# Fitting a nanobody to an SmpA/OmlA domain lipoprotein

This site poses a problem of mixed chemistry: aromatic and aliphatic side chains lie among amides, hydroxyls and charges, and a binder must cover the former while leaving the latter with partners or water. The target is a lipoprotein SmpA/OmlA domain-containing protein from Ignavibacteria, possibly one domain of it, and the binder is a nanobody. Every structure and verdict here comes from computation, with no affinity measured.

Target sequence: MKKKFLFITLTLAILTSSGCYTVNTLKDQLQNWMGRTETELIHSWGAPSRDYPDGKGGKILIYNEKDYDGSTRIIQMYINKESKIYYFQVRWE

Starting nanobody: EVQLVESGGGLVQTGDSLRLSCAASGSISSLSIMAWFRQAPGKQRELVARVGYGDRTDYADFAKVRFTISRDTAKQTVYLQMSSLRPEDTAVYYCAVYNGPRPYWGQGTQVTVSS

Numbering is sequential along each chain and follows no antibody scheme. The target's helices present Y21, T22, T25, L26, D28, Q29, N32, W33 and W45, and its strands add Y63, E65 and R73. Each mutant changes one nanobody residue and is compared with the current lead, initially the starting design.

## 1. G100→A

G100, in the nanobody's CDR3, only grazes target L26, Q29 and W45. Alanine comes out behind in the prediction and is not kept. It still brushes target Q29 and W45 but gains no real contact. The loop may need glycine's small size or its backbone freedom.

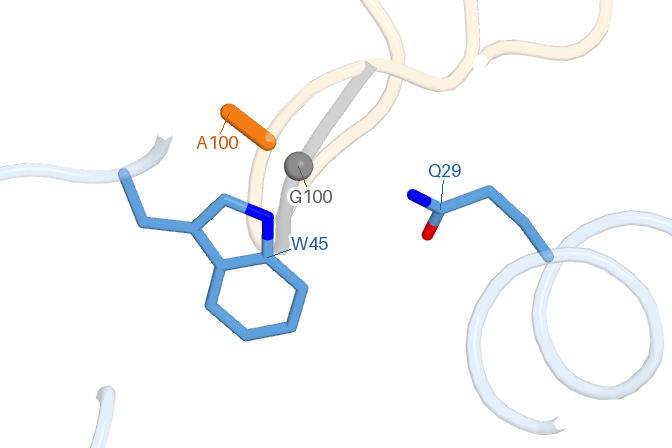
G100→A beside target Q29 and W45, with the old side chain in gray, the new one in orange and target residues in blue. Only one of the repeated predictions is pictured each time, with dashes for its possible hydrogen bonds; the text follows the consensus of the predictions, so the two can differ.

## 2. R102→K

R102 of CDR3 rests against target E65 and forms a salt bridge with it. The change is predicted to be neutral, so arginine stays. Lysine remains against E65 without the bridge, suggesting that this particular ion pair is dispensable, at least while a positive charge remains nearby.

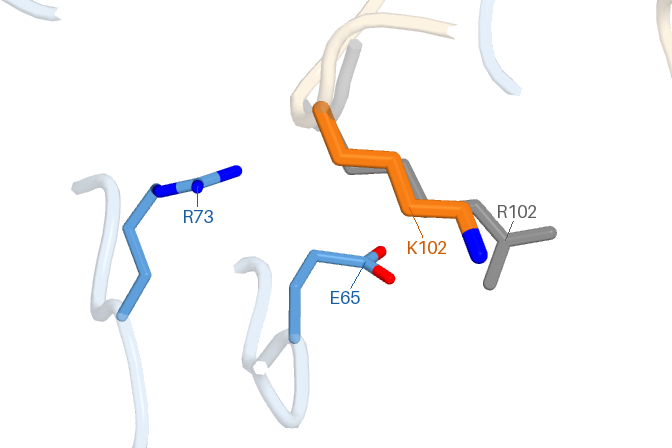
R102→K with target E65 and R73.

## 3. I33→N

In CDR1, I33 lies against target T25, D28 and Q29. Asparagine falls far behind in the prediction and is dropped. The model no longer places the nanobody reliably, so new contacts cannot be read. Although these target residues are polar, isoleucine probably covers their carbon atoms, a job for which an amide is poorly suited.

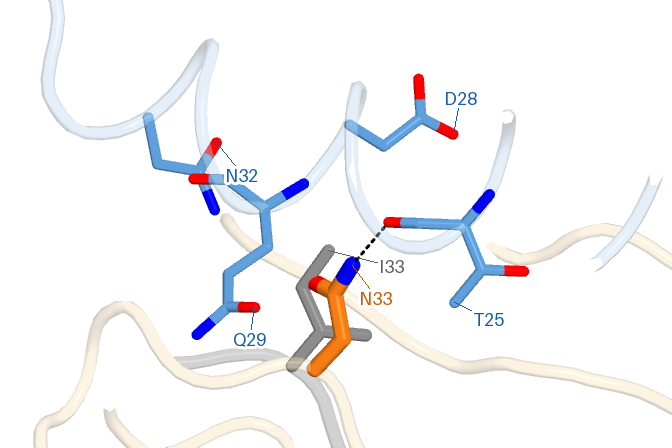
I33→N among target T25, D28, Q29 and N32.

## 4. L31→K

L31 of CDR1 contacts target N32, W33 and R36, and its backbone hydrogen-bonds to N32. Lysine is predicted to be strongly deleterious, and the lead stands. No dependable binding arrangement emerges. Plausibly, the change removes a hydrophobic partner for the tryptophan while bringing a positive charge close to the arginine.

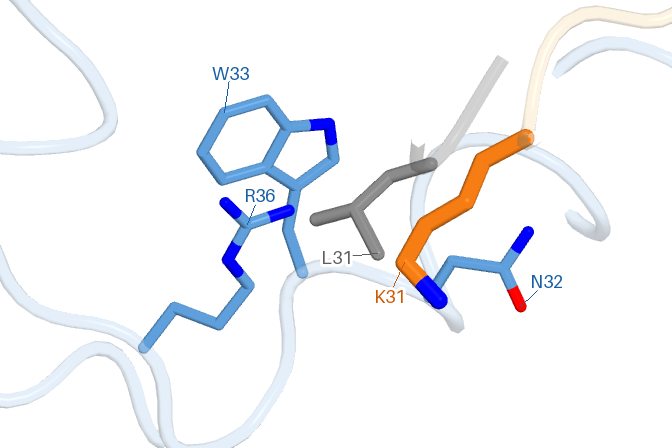
L31→K beside target N32, W33 and R36.

## 5. S32→D

The nanobody's S32, also in CDR1, makes only glancing contact with target Q29. The prediction puts aspartate far behind, and serine is retained. The modelled complex becomes uncertain, which so light a contact does not explain. A carboxylate might disturb the loop or be repelled by target D28.

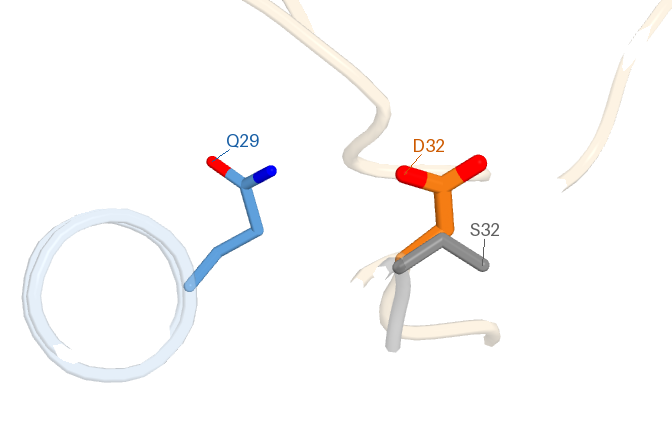
S32→D next to target Q29.

## 6. Y98→R

Y98 of CDR3 sits against target T25, L26 and Q29. With arginine, the mutant comes out far behind in the prediction and is discarded. Its position on the target cannot be trusted. A flexible, charged side chain is likely a poor substitute for a ring on this uncharged patch of helix.

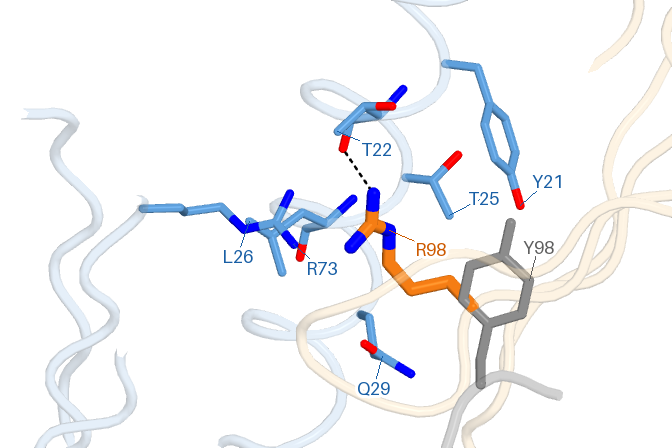
Y98→R with target Y21, T22, T25, L26, Q29 and R73.

## 7. S29→D

The nanobody's S29, in CDR1, lightly brushes target W33 and S44. Aspartate is predicted to be deleterious and is not adopted. It does form a hydrogen bond to target S44, but that may not repay the cost of drawing a charge out of water beside a tryptophan.

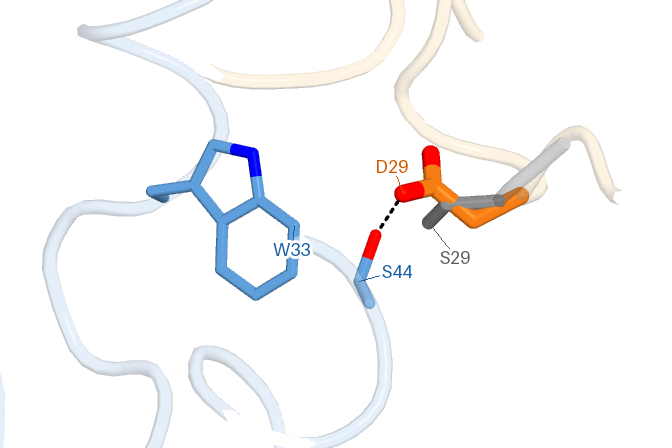
S29→D near target W33 and S44.

## 8. Y98→F

This change removes the hydroxyl from the nanobody's Y98, whose side chain meets target T25, L26 and Q29. The mutant comes out ahead in the prediction and becomes the current lead.

Phenylalanine keeps those contacts and adds target T22. The framework shifts too: nanobody R45 gains backbone hydrogen bonding with target S18, while nanobody F37 and W105 lose contact with T22. Taken with the arginine result, this suggests that the patch favors a nonpolar ring, which may settle more closely without the hydroxyl.

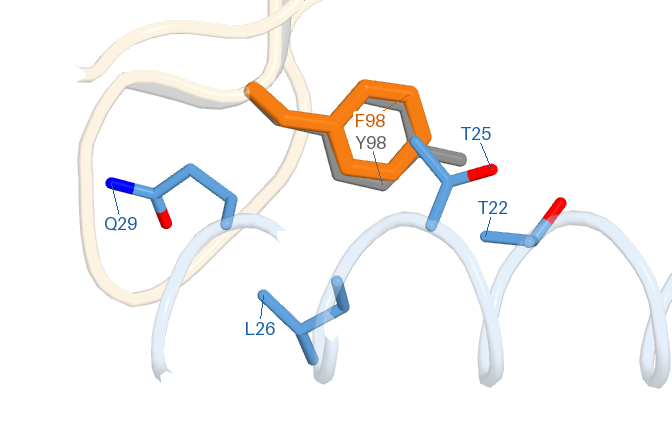
Y98→F against target T22, T25, L26 and Q29.

## 9. Y53→L

Y53 of CDR2 hydrogen-bonds to target R36 in the starting model, but in the current lead it only skims N32 and R36. Leucine is predicted to be beneficial and is carried forward alongside F98. It makes firmer contact with target N32, perhaps because a shorter, branched side chain fits the helix surface more readily than the phenol does.

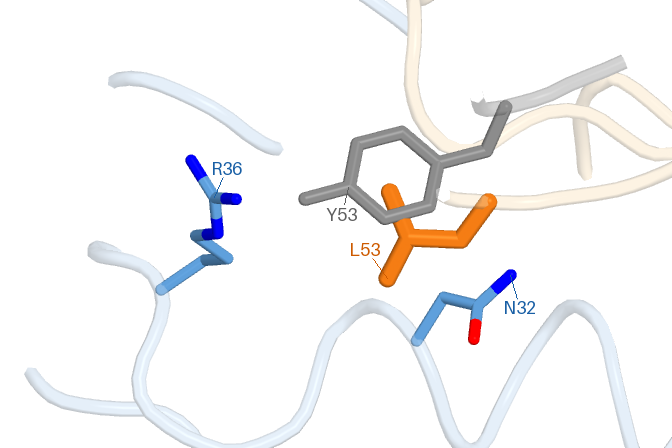
Y53→L beside target N32 and R36.

## 10. R102→K

In the lead carrying F98 and L53, nanobody R102 still contacts target E65 and forms its salt bridge. Lysine comes out level in the prediction, leaving arginine in place. As before, the contact survives and the bridge does not. Both variants are cationic, so whether the charge itself matters remains open.

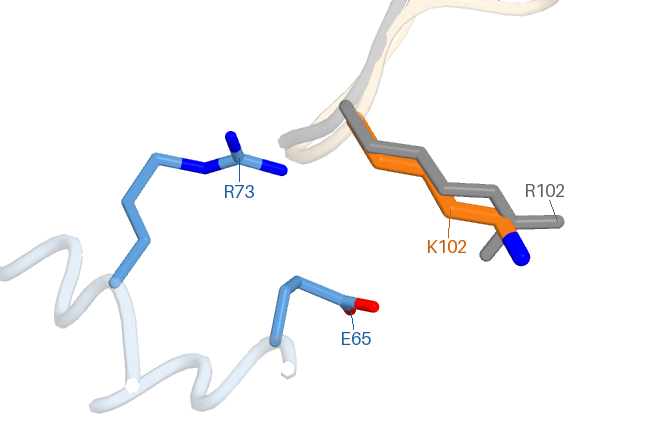
R102→K shown with target E65 and R73.

## 11. I33→T

Threonine is a smaller, hydroxyl-bearing replacement for nanobody I33, which touches target T25, D28 and Q29. The prediction places it behind the current lead, and it is set aside.

Of those contacts, only Q29 remains. New polar links appear elsewhere, from the nanobody's L31 backbone to target Q29, from its R50 to target N24 and from its R56 to target D28, yet they do not compensate. Like asparagine, threonine may be too polar for this position.

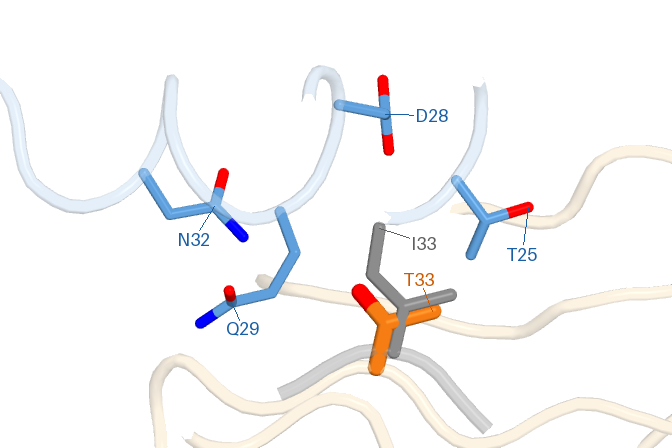
I33→T among target T25, D28, Q29 and N32.

## 12. S29→V

Nanobody S29 remains in faint contact with target W33 and S44. Valine is predicted to be deleterious, so serine stays. The new side chain touches the same residues just as lightly, and the contacts offer no explanation. Since aspartate also falls behind, serine may simply suit the shape of CDR1.

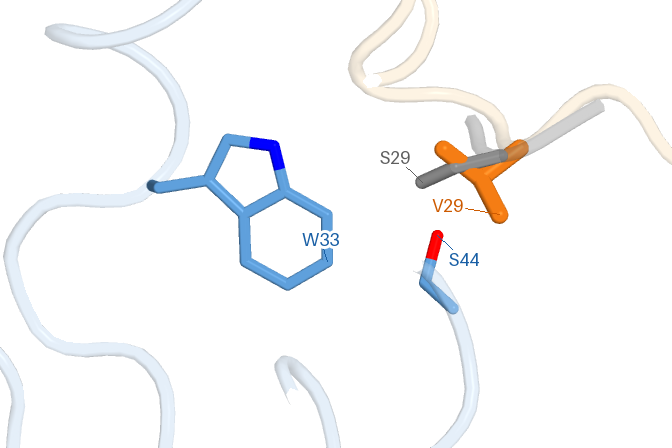
S29→V near target W33 and S44.

## 13. G100→I

In the current lead, nanobody G100 lies at the edge of contact with target L26, Q29, L30 and W45. Isoleucine comes out far behind in the prediction and is rejected. The model finds no convincing placement for the binder. Those hydrophobic neighbors look inviting, but the larger penalty than with alanine suggests there is little room among them.

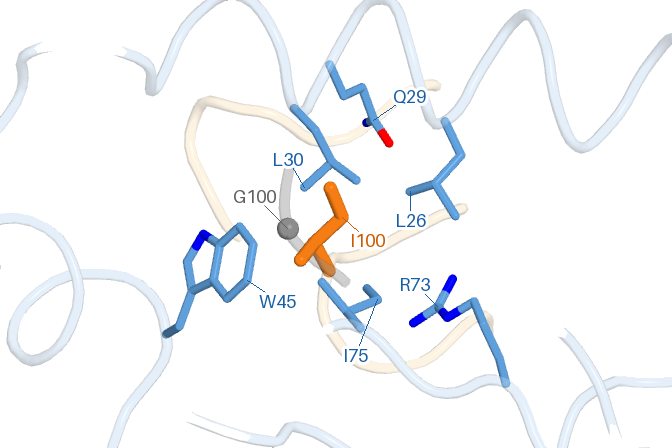
G100→I with target L26, Q29, L30, W45, R73 and I75.

## 14. R50→K

R50 of CDR2 leans on target T25, hydrogen-bonds to it and forms a salt bridge with target D28. The predicted effect is neutral, and the lead keeps arginine. Lysine preserves the bridge but loses the T25 interactions, which suggests that charge pairing with D28 is the more useful part of this residue's role.

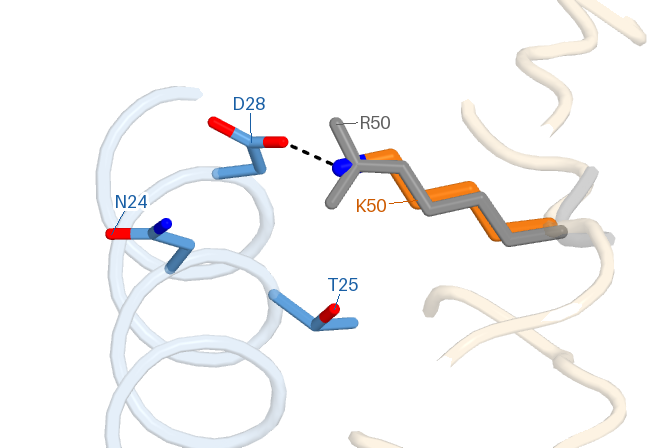
R50→K beside target N24, T25 and D28.

## 15. P103→I

P103, in CDR3, scarcely reaches target T22 and R73. Isoleucine comes out ahead in the prediction and joins F98 and L53 in the current lead.

It settles against target L26 and R73. The nanobody's G100 backbone also gains a hydrogen bond to target Q29, and its R45 and W105 now contact target Y68. Isoleucine probably fills space that proline leaves open, though releasing proline's backbone constraint could also contribute.

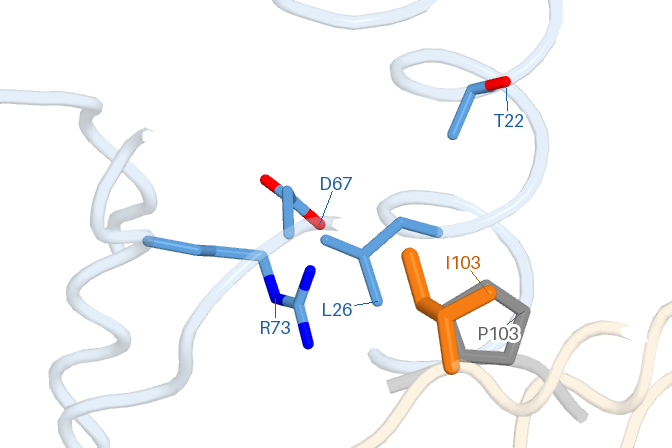
P103→I with target T22, L26, D67 and R73.

## 16. G100→V

Nanobody G100 now hydrogen-bonds through its backbone to target Q29. Valine is predicted to be strongly deleterious, and glycine is retained.

Locally the mutant looks well connected. V100 keeps that bond, adds a backbone bond to target W45 and contacts target Q29, L30 and W45, while the nanobody's F98 backbone also bonds to Q29. However, nanobody L31 loses its backbone bond to target N32 and its contacts with target W33 and R36. Making room for a side chain here appears to lever CDR1 away, consistent with the penalties for alanine and isoleucine.

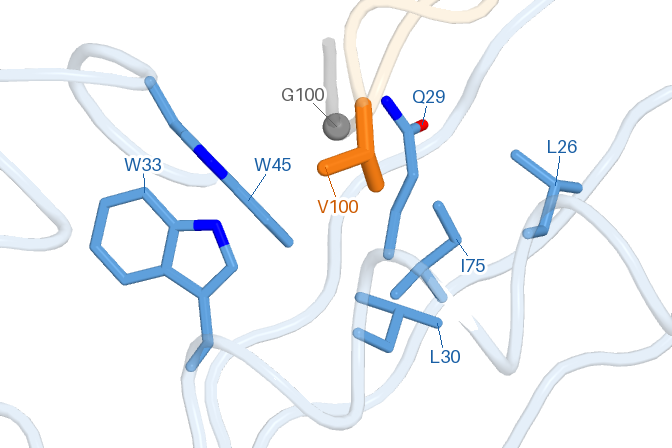
G100→V among target L26, Q29, L30, W33, W45 and I75.

## 17. I33→V

Valine shortens nanobody I33, which still meets target T25, D28 and Q29. The change is predicted to be neutral, and isoleucine stays. Valine keeps only the Q29 contact, just as the similarly shaped threonine does. Their different outcomes suggest that nonpolar character matters more here than reaching T25 and D28.

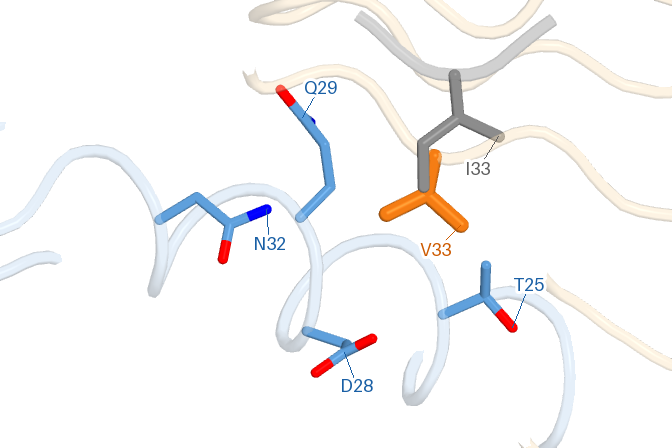
I33→V with target T25, D28, Q29 and N32.

## 18. I103→W

Nanobody I103 rests against target L26 and R73. Tryptophan comes out far behind in the prediction and is not kept. The indole lies on target T22 and T25 instead, while nanobody F98 loses those same contacts and nanobody E46 parts from target Y21. The large ring seems to compete with F98 for the helix, so the gain from isoleucine likely reflects fit more than bulk.

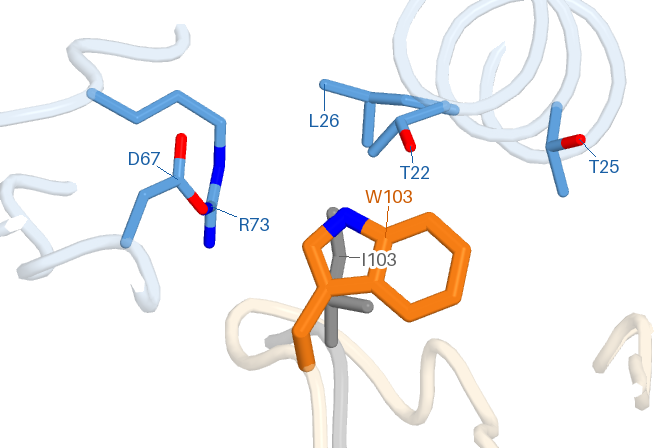
I103→W with target T22, T25, L26, D67 and R73.

## What this target wants from a binder

The best design overall carries Y53→L, Y98→F and P103→I. It comes out far ahead of the start in the prediction, with a confidently modelled interface, though real binding is untested.

Final nanobody: EVQLVESGGGLVQTGDSLRLSCAASGSISSLSIMAWFRQAPGKQRELVARVGLGDRTDYADFAKVRFTISRDTAKQTVYLQMSSLRPEDTAVYYCAVFNGPRIYWGQGTQVTVSS

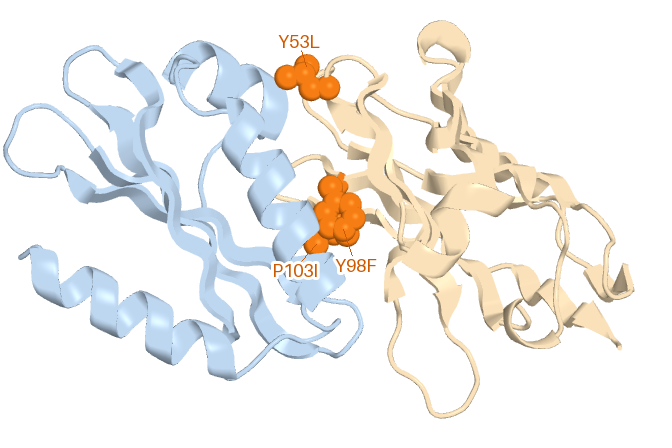
The whole final complex, with the target in pale blue, the binder in pale orange and the side chains that differ from the start as orange spheres.

The predictions favor well-fitted nonpolar side chains along the target's helices. In CDR3, that means phenylalanine at 98 over target T22, T25, L26 and Q29, and isoleucine at 103 against target L26 and R73. In CDR1 and CDR2, it means leucine at 31 by target W33, isoleucine or valine at 33 by target Q29, and leucine at 53 by target N32.

Arginine and lysine fare alike at nanobody positions 50 and 102, opposite target D28 and E65 respectively. Nanobody P101 contacts target W45, Y63 and E65 and bonds through its backbone to R73, while framework residues F37, E46 and L47 cover target Y21 and framework residues R45 and W105 meet target Y68. None of these last positions is varied, so their preferences are unknown.

On the nanobody, the predictions favor keeping glycine at 100 and serine at 29 and 32. They argue against the charges tried at 29, 31, 32 and 98, polar side chains at 33, and a bulky ring at 103. A new local contact is worth little in these models if it dislodges L31 or F98.